A patch that mixes exposed aromatic rings with acidic, basic and amide side chains poses two chemical problems at once: a binder has to cover the nonpolar surface, and it has to offer partners to the polar groups it shields from water. The patch here is largely helical and belongs to a WD-like domain-containing protein from the Sordariomycetes fungi, of which the sequence may represent a single domain. None of the binders was made or assayed, and all structures and binding effects are computed.

Target sequence: MKLNAIIPLLAWSASAAVIKPDSDTVVLGRRDTYTCNTAHYPSNPNDCNGLYEDIASGTAYANLETASPRTLRRGTCFVSWSDNVVGHSRDLLPYIFNLRNSCIFGQRKSGIVKDVHLYGQSKATAICLSNRGTGCRN

Starting binder, a 113-residue nanobody: QVQLVESGGGLVQPGRSLRLSCAASGYSVSNFPMAWYRQAPGKQRELVASIFSSGSTKYADSVKGRFTISRDNGKNTVYLQMNSLKPEDTAVYYCNVRGTNYWGQGTQVTVSS

This is the structural model for those sequences.
């Protein structure tokens, strides 16, 4: 049984019934909600590869709720988030993957995803991948 | 859309070798760190090997010197060469884009006489 029936797992969020962990709530519509922008593209986009790997390895870390400023960087590439939300920087990785795949790699543009609800929490944040650590707005 | 498909598992005798493949689509394996994990029955999934976008690699202590992760960017495929297999290597092996919930369905490796 390899299907992740929407029903069996779920359900830890207050109401989810079947789940895969909150992650699976996402059908692939995330690509459709991402916005790429010609402004603020990192001058060395390979720095975004390094940033992703730093976060994945734990070499770069932030508590998303308490960090100030709300950003992490490697060279010319920054990931930033707009709001103090419960989470850790590794929770940004799926969004950084999609921003890099769709915007940085796919179009040579910076990018933003809005209305992200980590862990199903009510508070949302935007996540930006760009050449600066400020200006990320939900 | 991102898809990962593992292959190359099977039943082999101790001391033999297998080569696992992870064919990726929807993104380029050269742009993101990739990893092999394994899960034996009743145990937690554990990291076996990683390859970074730079090409550098890391291994779990239990497999160092026996396993080699590599990739072929032209085929968009990541490999795990597993030499000197032991019964303790019996598991389902999964490839993963590190830091994401993108996983393949897994391939079974069974090392037994």
């Amino acid at each position: 049984m390899k299907l992740n029936a929407i029903i069996p797992l779920l359900a830890w969020s207050a109401s989810a019934a079947v789940i895969k962990p909150d992650s699976d709530t996402v059908v692939l519509g995330r690509r459709d909600t991402y916005t790429c922008n010609t402004a603020h593209y990192p001058s060395n986009p390979n720095d975004c590869n390094g940033l992703y790997e730093d976060i994945a390895s734990g070499t770069a870390y932030a508590n998303l709720e308490t960090a100030s400023p709300r950003t992490l960087r490697r060279g010319t590439c920054f990931v930033s988030w707009s709001d103090n939300v419960v989470g850790h920087s590794r929770d940004l990785l799926p969004y950084i993957f999609n921003l890099r795949n769709s915007c940085i790699f796919g179009q040579r543009k910076s990018g933003i995803v809005k209305d992200v609800h980590l862990y199903g929490q009510s508070k949302a944040t935007a996540i930006c991948l760009s050449n600066r650590g400020t200006g990320c707005r939900n | 859309q991102v898809q990962l498909v593992e292959s190359g598992g099977g039943l082999v005798q101790p001391g033999r070798s297998l080569r696992l493949s992870c064919a990726a689509s929807g993104y380029s394996v050269s742009n993101f760190p990739m990893a092999w994990y394994r899960q034996a029955p009743g145990k937690q999934r554990e990291l076996v090997a990683s390859i970074f976008s730079s090409g550098s690699t890391k291994y779990a202590d239990s497999v160092k010197g026996r396993f080699t992760i590599s990739r072929d960017n032209g085929k968009n495929t990541v490999y795990l060469q597993m030499n000197s297999l032991k019964p303790e290597d019996t598991a389902v092996y999964y490839c993963n884009v590190r830091g994401t919930n993108y996983w393949g369905q897994g391939t079974q490796v069974t090392v037994s006489s």

Residues are numbered sequentially along each chain, not by an antibody scheme. Each step tests a swap in the binder against the baseline, the best design up to that point. The first baseline is the starting nanobody, which cannot be placed reliably on the target.

Against this baseline, the CDR2 swap S54Y is computed to be negative for binding. Tyrosine puts a large ring where serine has only a hydroxyl, but neither version docks in a dependable way, so no contact explains the loss.

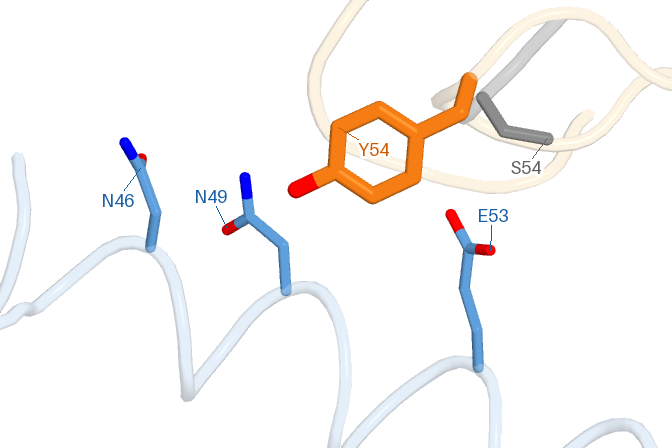
S54Y near target N46, N49 and E53, with the old binder laid onto the new pose, the old side chain in gray, the new one in orange and target residues in blue. Dashes in these pictures mark polar contacts in a single prediction; the discussion ignores those that don't recur across predictions.

In the S53T variant, also in CDR2, predicted recognition of the target is poorer than in the baseline. Threonine keeps the hydroxyl and adds a methyl group. The binding mode remains unresolved, leaving the cause open.

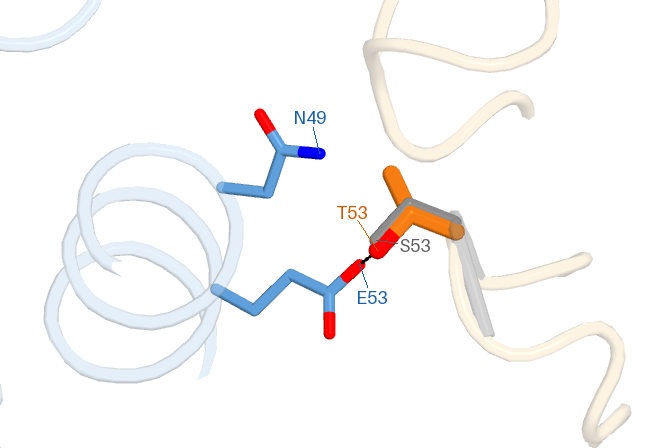
S53T near target N49 and E53, with the old binder laid onto the new pose.

Under N31Y, in CDR1, the interface is expected to become weaker. A small amide gives way to a bulky phenol, and there is again no trustworthy complex in which to compare them.

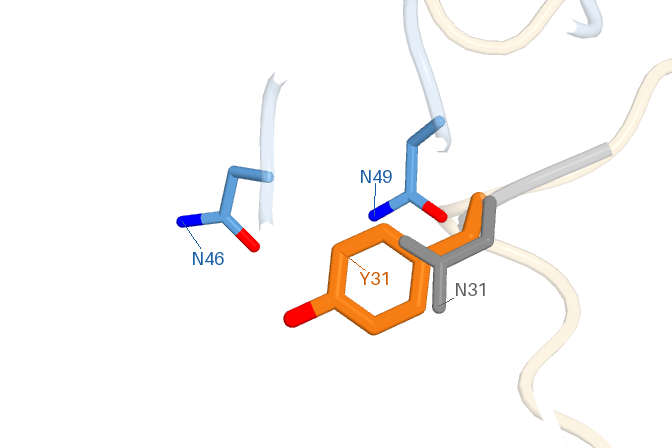
N31Y near target N46 and N49, with the old binder laid onto the new pose.

With P33I, further along CDR1, modelled binding deteriorates. Isoleucine offers more hydrophobic surface but removes proline's restraint on the backbone. With the placement still uncertain, neither effect can be singled out.

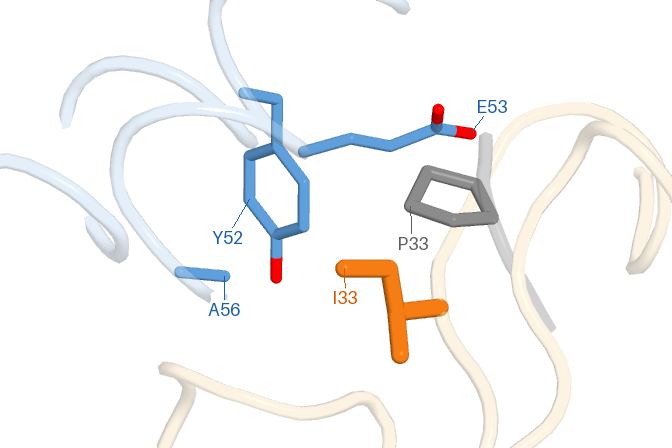
P33I with target Y52, E53 and A56.

The CDR3 swap T100N is computed to be negative for binding. Trading a branched alcohol for a more polar amide does not settle the nanobody on the target, and no contacts can be assigned.

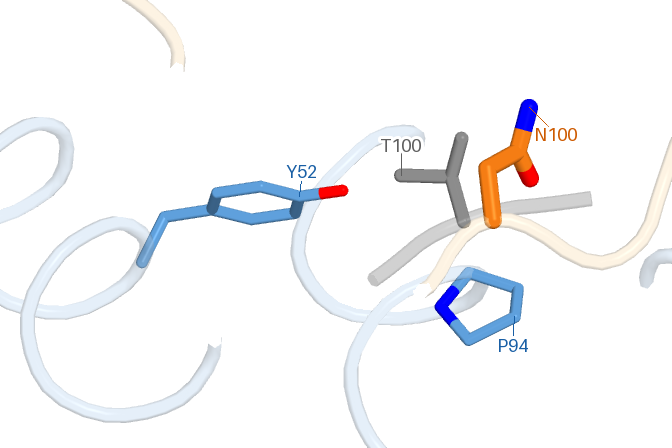
T100N near target Y52 and P94, with the old binder laid onto the new pose.

In the P33W variant, predicted recognition is poorer than in the baseline. Like isoleucine, the much larger indole yields no well-defined complex, which suggests that added hydrophobic bulk at this position is not what the starting design lacks.

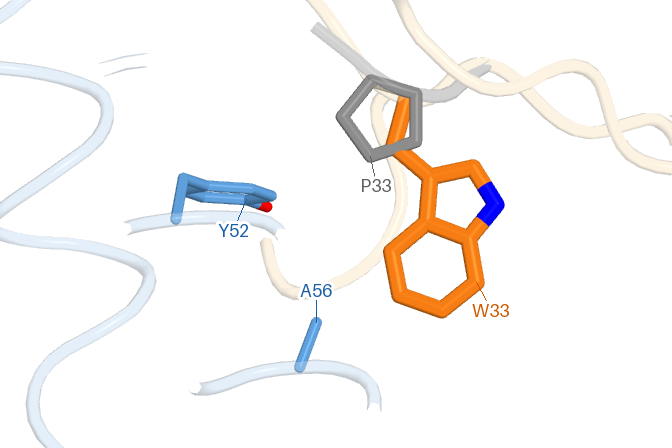
P33W near target Y52 and A56, with the old binder laid onto the new pose.

Under R98Y, in CDR3, the interface is expected to become stronger, and a credible binding mode emerges. Binder Y98 rests against target A56 and makes a backbone hydrogen bond with target Y52. Alanine's small side chain leaves room on a helix surface, which a flat ring plausibly covers better than a flexible, charged arginine. Loss of the positive charge may also help, since the site includes target R90 and R100. R98Y is carried into the baseline.

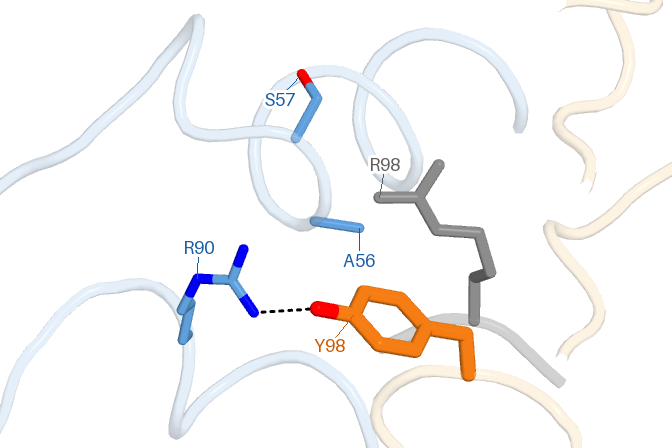
R98Y with target A56, S57 and R90.

With T100A, modelled binding persists essentially unchanged. Binder T100 lies against target F97, whereas A100 makes a backbone hydrogen bond with target Y52 in a shifted pose. Binder F52, V97 and N101 gain contact with target A56, Y52 and P94, respectively. Meanwhile, binder Y27 leaves target F97, and binder N31 loses both its hydrogen bond to target N49 and its contact with target R100. The gains and losses appear to cancel, and the baseline keeps threonine.

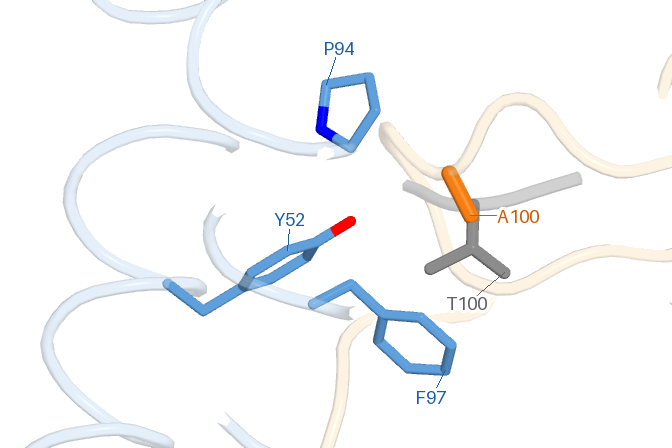
T100A with target Y52, P94 and F97.

Against the baseline, N31D is computed to be positive for binding. Binder N31 already hydrogen-bonds to target N49 and sits against both N49 and target R100. Aspartate preserves these contacts as the pose adjusts, and adds a salt bridge with R100. Because the two side chains are nearly the same shape, the new charge pair is the likeliest source of the gain. The baseline now carries N31D/R98Y.

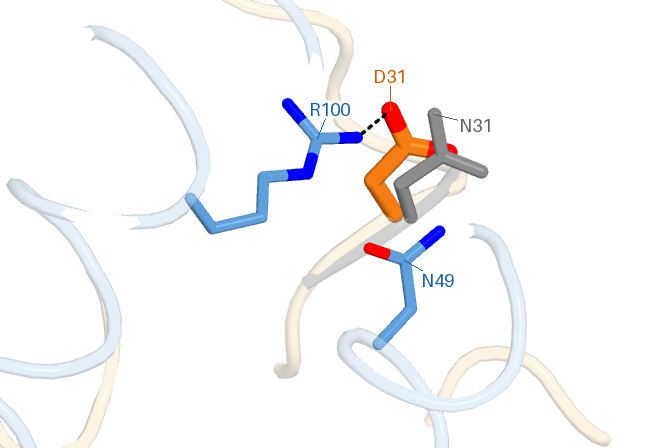
N31D with target N49 and R100.

In the P33H variant, predicted recognition is far poorer than in the baseline. Binder P33 nestles against target Y52 and E53, but with histidine the complex loses its defined arrangement altogether. All three replacements tested here are larger and free the backbone, so proline probably contributes a compact fit, the right loop shape, or both.

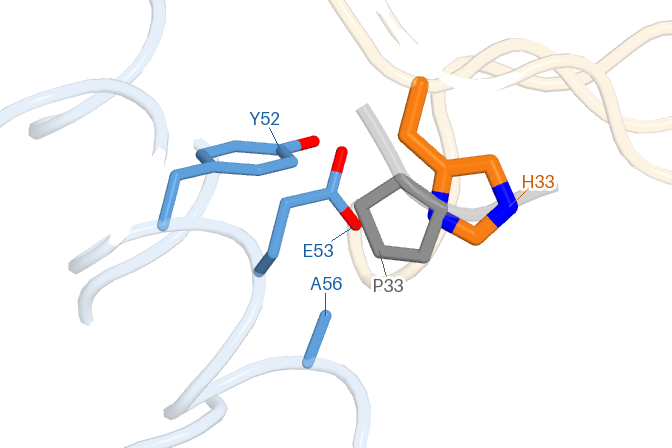
P33H with target Y52, E53 and A56.

Under D31L, the interface is expected to become much weaker. Leucine still touches target N49 and R100, but it can form neither the hydrogen bond nor the salt bridge. The pose moves, and new contacts from binder framework residues R45 and W103 to target P21 do not compensate. This polar corner of the site seems to need polar partners, with nonpolar contact a poor substitute.

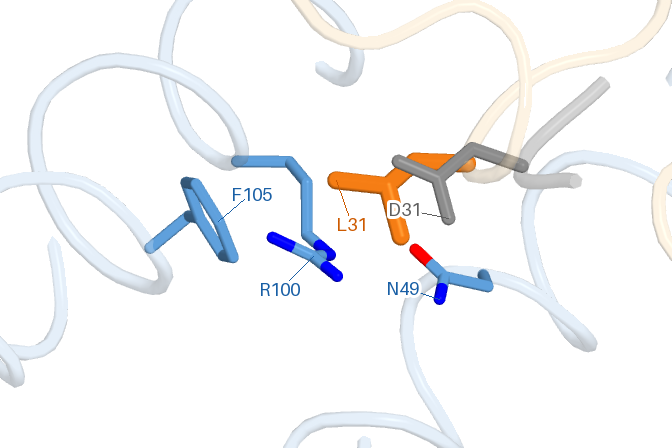
D31L with target N49, R100 and F105.

With S54Y, now tested on the N31D/R98Y baseline, modelled binding deteriorates. Serine and tyrosine both only graze target E53, so the ring adds no substantial contact while the pose is displaced. The contacts do not identify the penalty, but its direction matches that seen in the starting design.

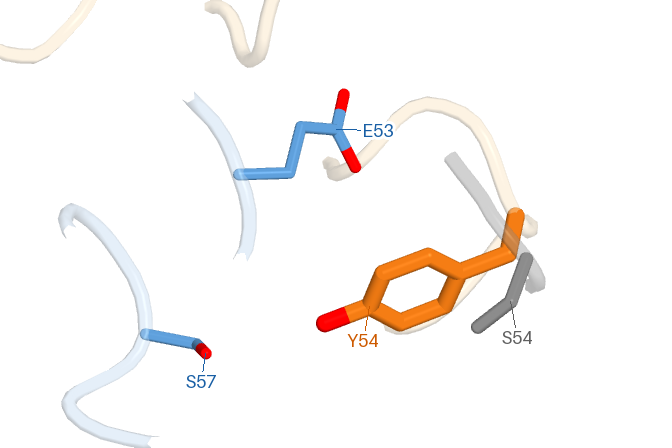
S54Y with target E53 and S57.

The neighbouring swap S53Y is computed to be strongly negative for binding. Binder S53 holds target E53 through two hydrogen bonds, one involving backbone, and the tyrosine variant can no longer be positioned reliably. Tyrosine also has a hydroxyl, but carries it much farther from the main chain. Together with the earlier result for threonine, this suggests a close fit with little room beyond a serine.

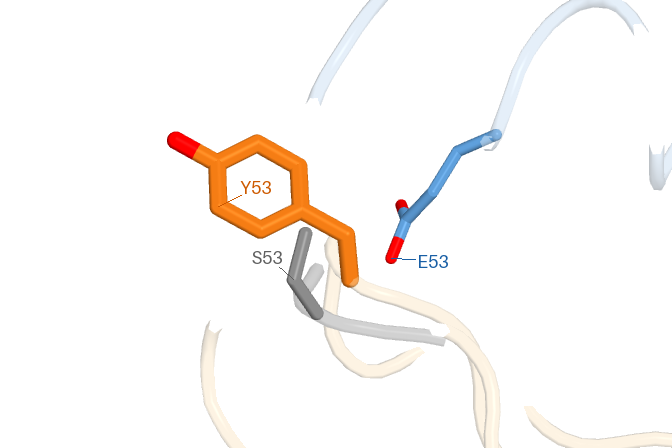
S53Y near target E53, with the variant laid onto the earlier design's pose.

In the N101A variant, in CDR3, predicted recognition is far poorer than in the baseline. Binder N101 only brushes target I7, and alanine keeps no consistent contact as the pose changes. So marginal an interaction does not explain so large a loss. The asparagine may instead support the conformation of CDR3.

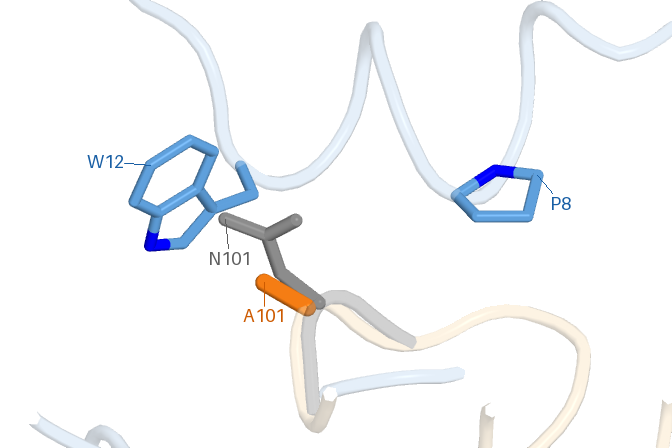
N101A near target P8 and W12, with the old binder laid onto the new pose.

Under F32L, in CDR1, the interface is expected to become weaker. Binder F32 lies against target Y52, F97 and R100. Leucine retains all three and also reaches target N49, but the pose shifts and binder D31 loses its close packing against R100. Disturbing that neighbouring pair may cost more than the extra contact returns.

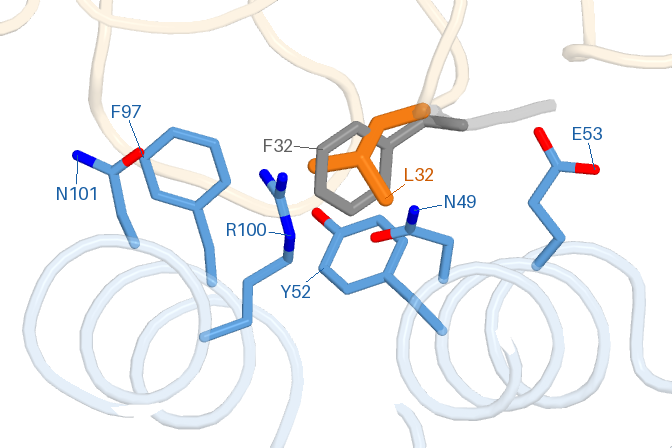
F32L with target N49, Y52, E53, F97, R100 and N101.

With Y27D, also in CDR1, modelled binding deteriorates sharply. Binder Y27 leans on target F97, while aspartate sits against target N101 in an altered pose. A short carboxylate cannot replace the nonpolar surface of a ring, which probably accounts for the loss. The benefit of an acid at binder position 31 thus appears specific to its arginine partner.

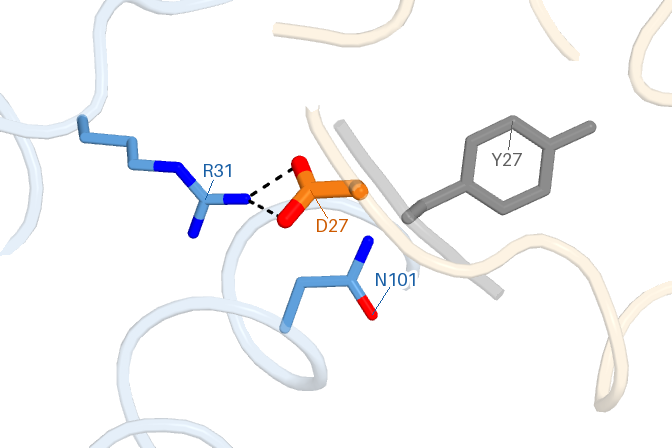
Y27D near target R31 and N101, with the old binder laid onto the new pose.

The CDR3 swap V97F is computed to be strongly negative for binding. Binder V97 touches target F97, yet the larger phenylalanine finds no lasting contact with the target. As the pose moves, binder V2 also comes off target F97, and binder D31 no longer presses against target N49 and R100. The ring is probably too large for the space valine fills, disrupting contacts well beyond its own position.

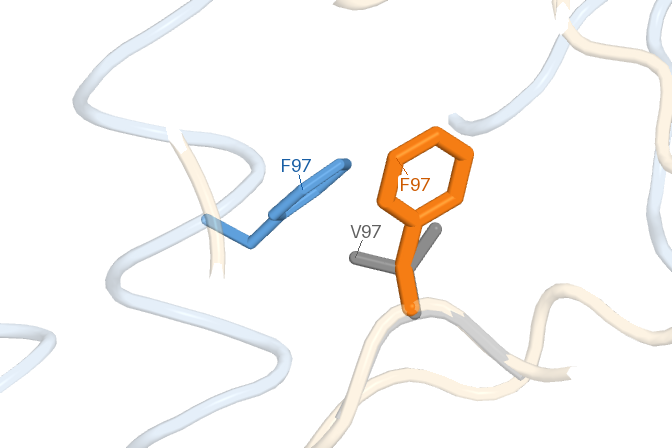
V97F near target F97, with the old binder laid onto the new pose.

In the F32V variant, predicted recognition is improved over the baseline. Valine keeps the contacts with target Y52 and F97 and gives up the one with target R100. The pose shifts, bringing binder T100 against target P94, while binder D31 still packs and pairs with R100. Since leucine is also smaller than phenylalanine yet fares worse, a reduction in size is not enough to explain the gain. Valine's short, branched shape may let the loop seat against the two target rings without disturbing D31. The swap is kept.

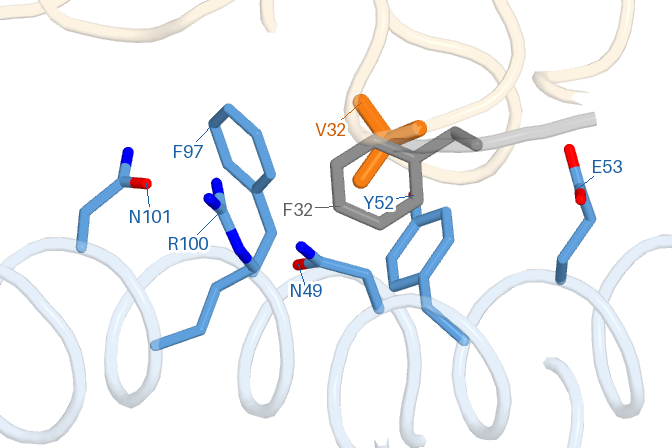
F32V with target N49, Y52, E53, F97, R100 and N101.

The best design overall is N31D/F32V/R98Y. Its predicted binding is far better than that of the starting nanobody, and its interface is modelled with confidence.

Final sequence: QVQLVESGGGLVQPGRSLRLSCAASGYSVSDVPMAWYRQAPGKQRELVASIFSSGSTKYADSVKGRFTISRDNGKNTVYLQMNSLKPEDTAVYYCNVYGTNYWGQGTQVTVSS

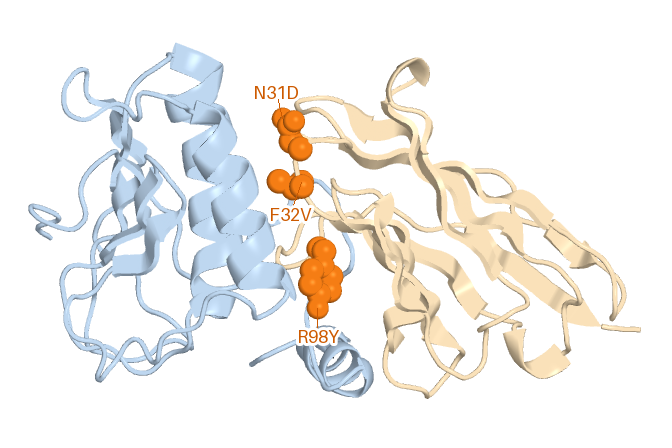
The final complex, with the target in pale blue, the binder in pale orange and the side chains that differ from the start as orange spheres.

The predictions favor a binder that surrounds target F97 with well-fitted nonpolar surface. Binder V2, Y27, V32, V97, T100 and Y102 all contribute, with Y102 also hydrogen-bonding to target N98. Within this group, the preferred side chains are an aromatic ring at 27 and compact valines at 32 and 97, while 100 accepted alanine as well as threonine in the one background tested. Around target Y52 and A56, the predictions favor tyrosine at binder position 98 and proline at 33. Binder F52 adds contact with target E53, A56 and S57, and framework residues R45, Y94 and W103 meet target P21, although none of these four was varied.

The polar groups are best served by short, matched partners: aspartate at binder position 31 for target R100, and serine at 53 for target E53. Binder N101 is worth keeping despite its minimal contact. The changes to avoid, by these predictions, are added bulk at binder positions 33, 53, 54 and 97, leucine at 31 or 32, and an acid in place of the ring at 27.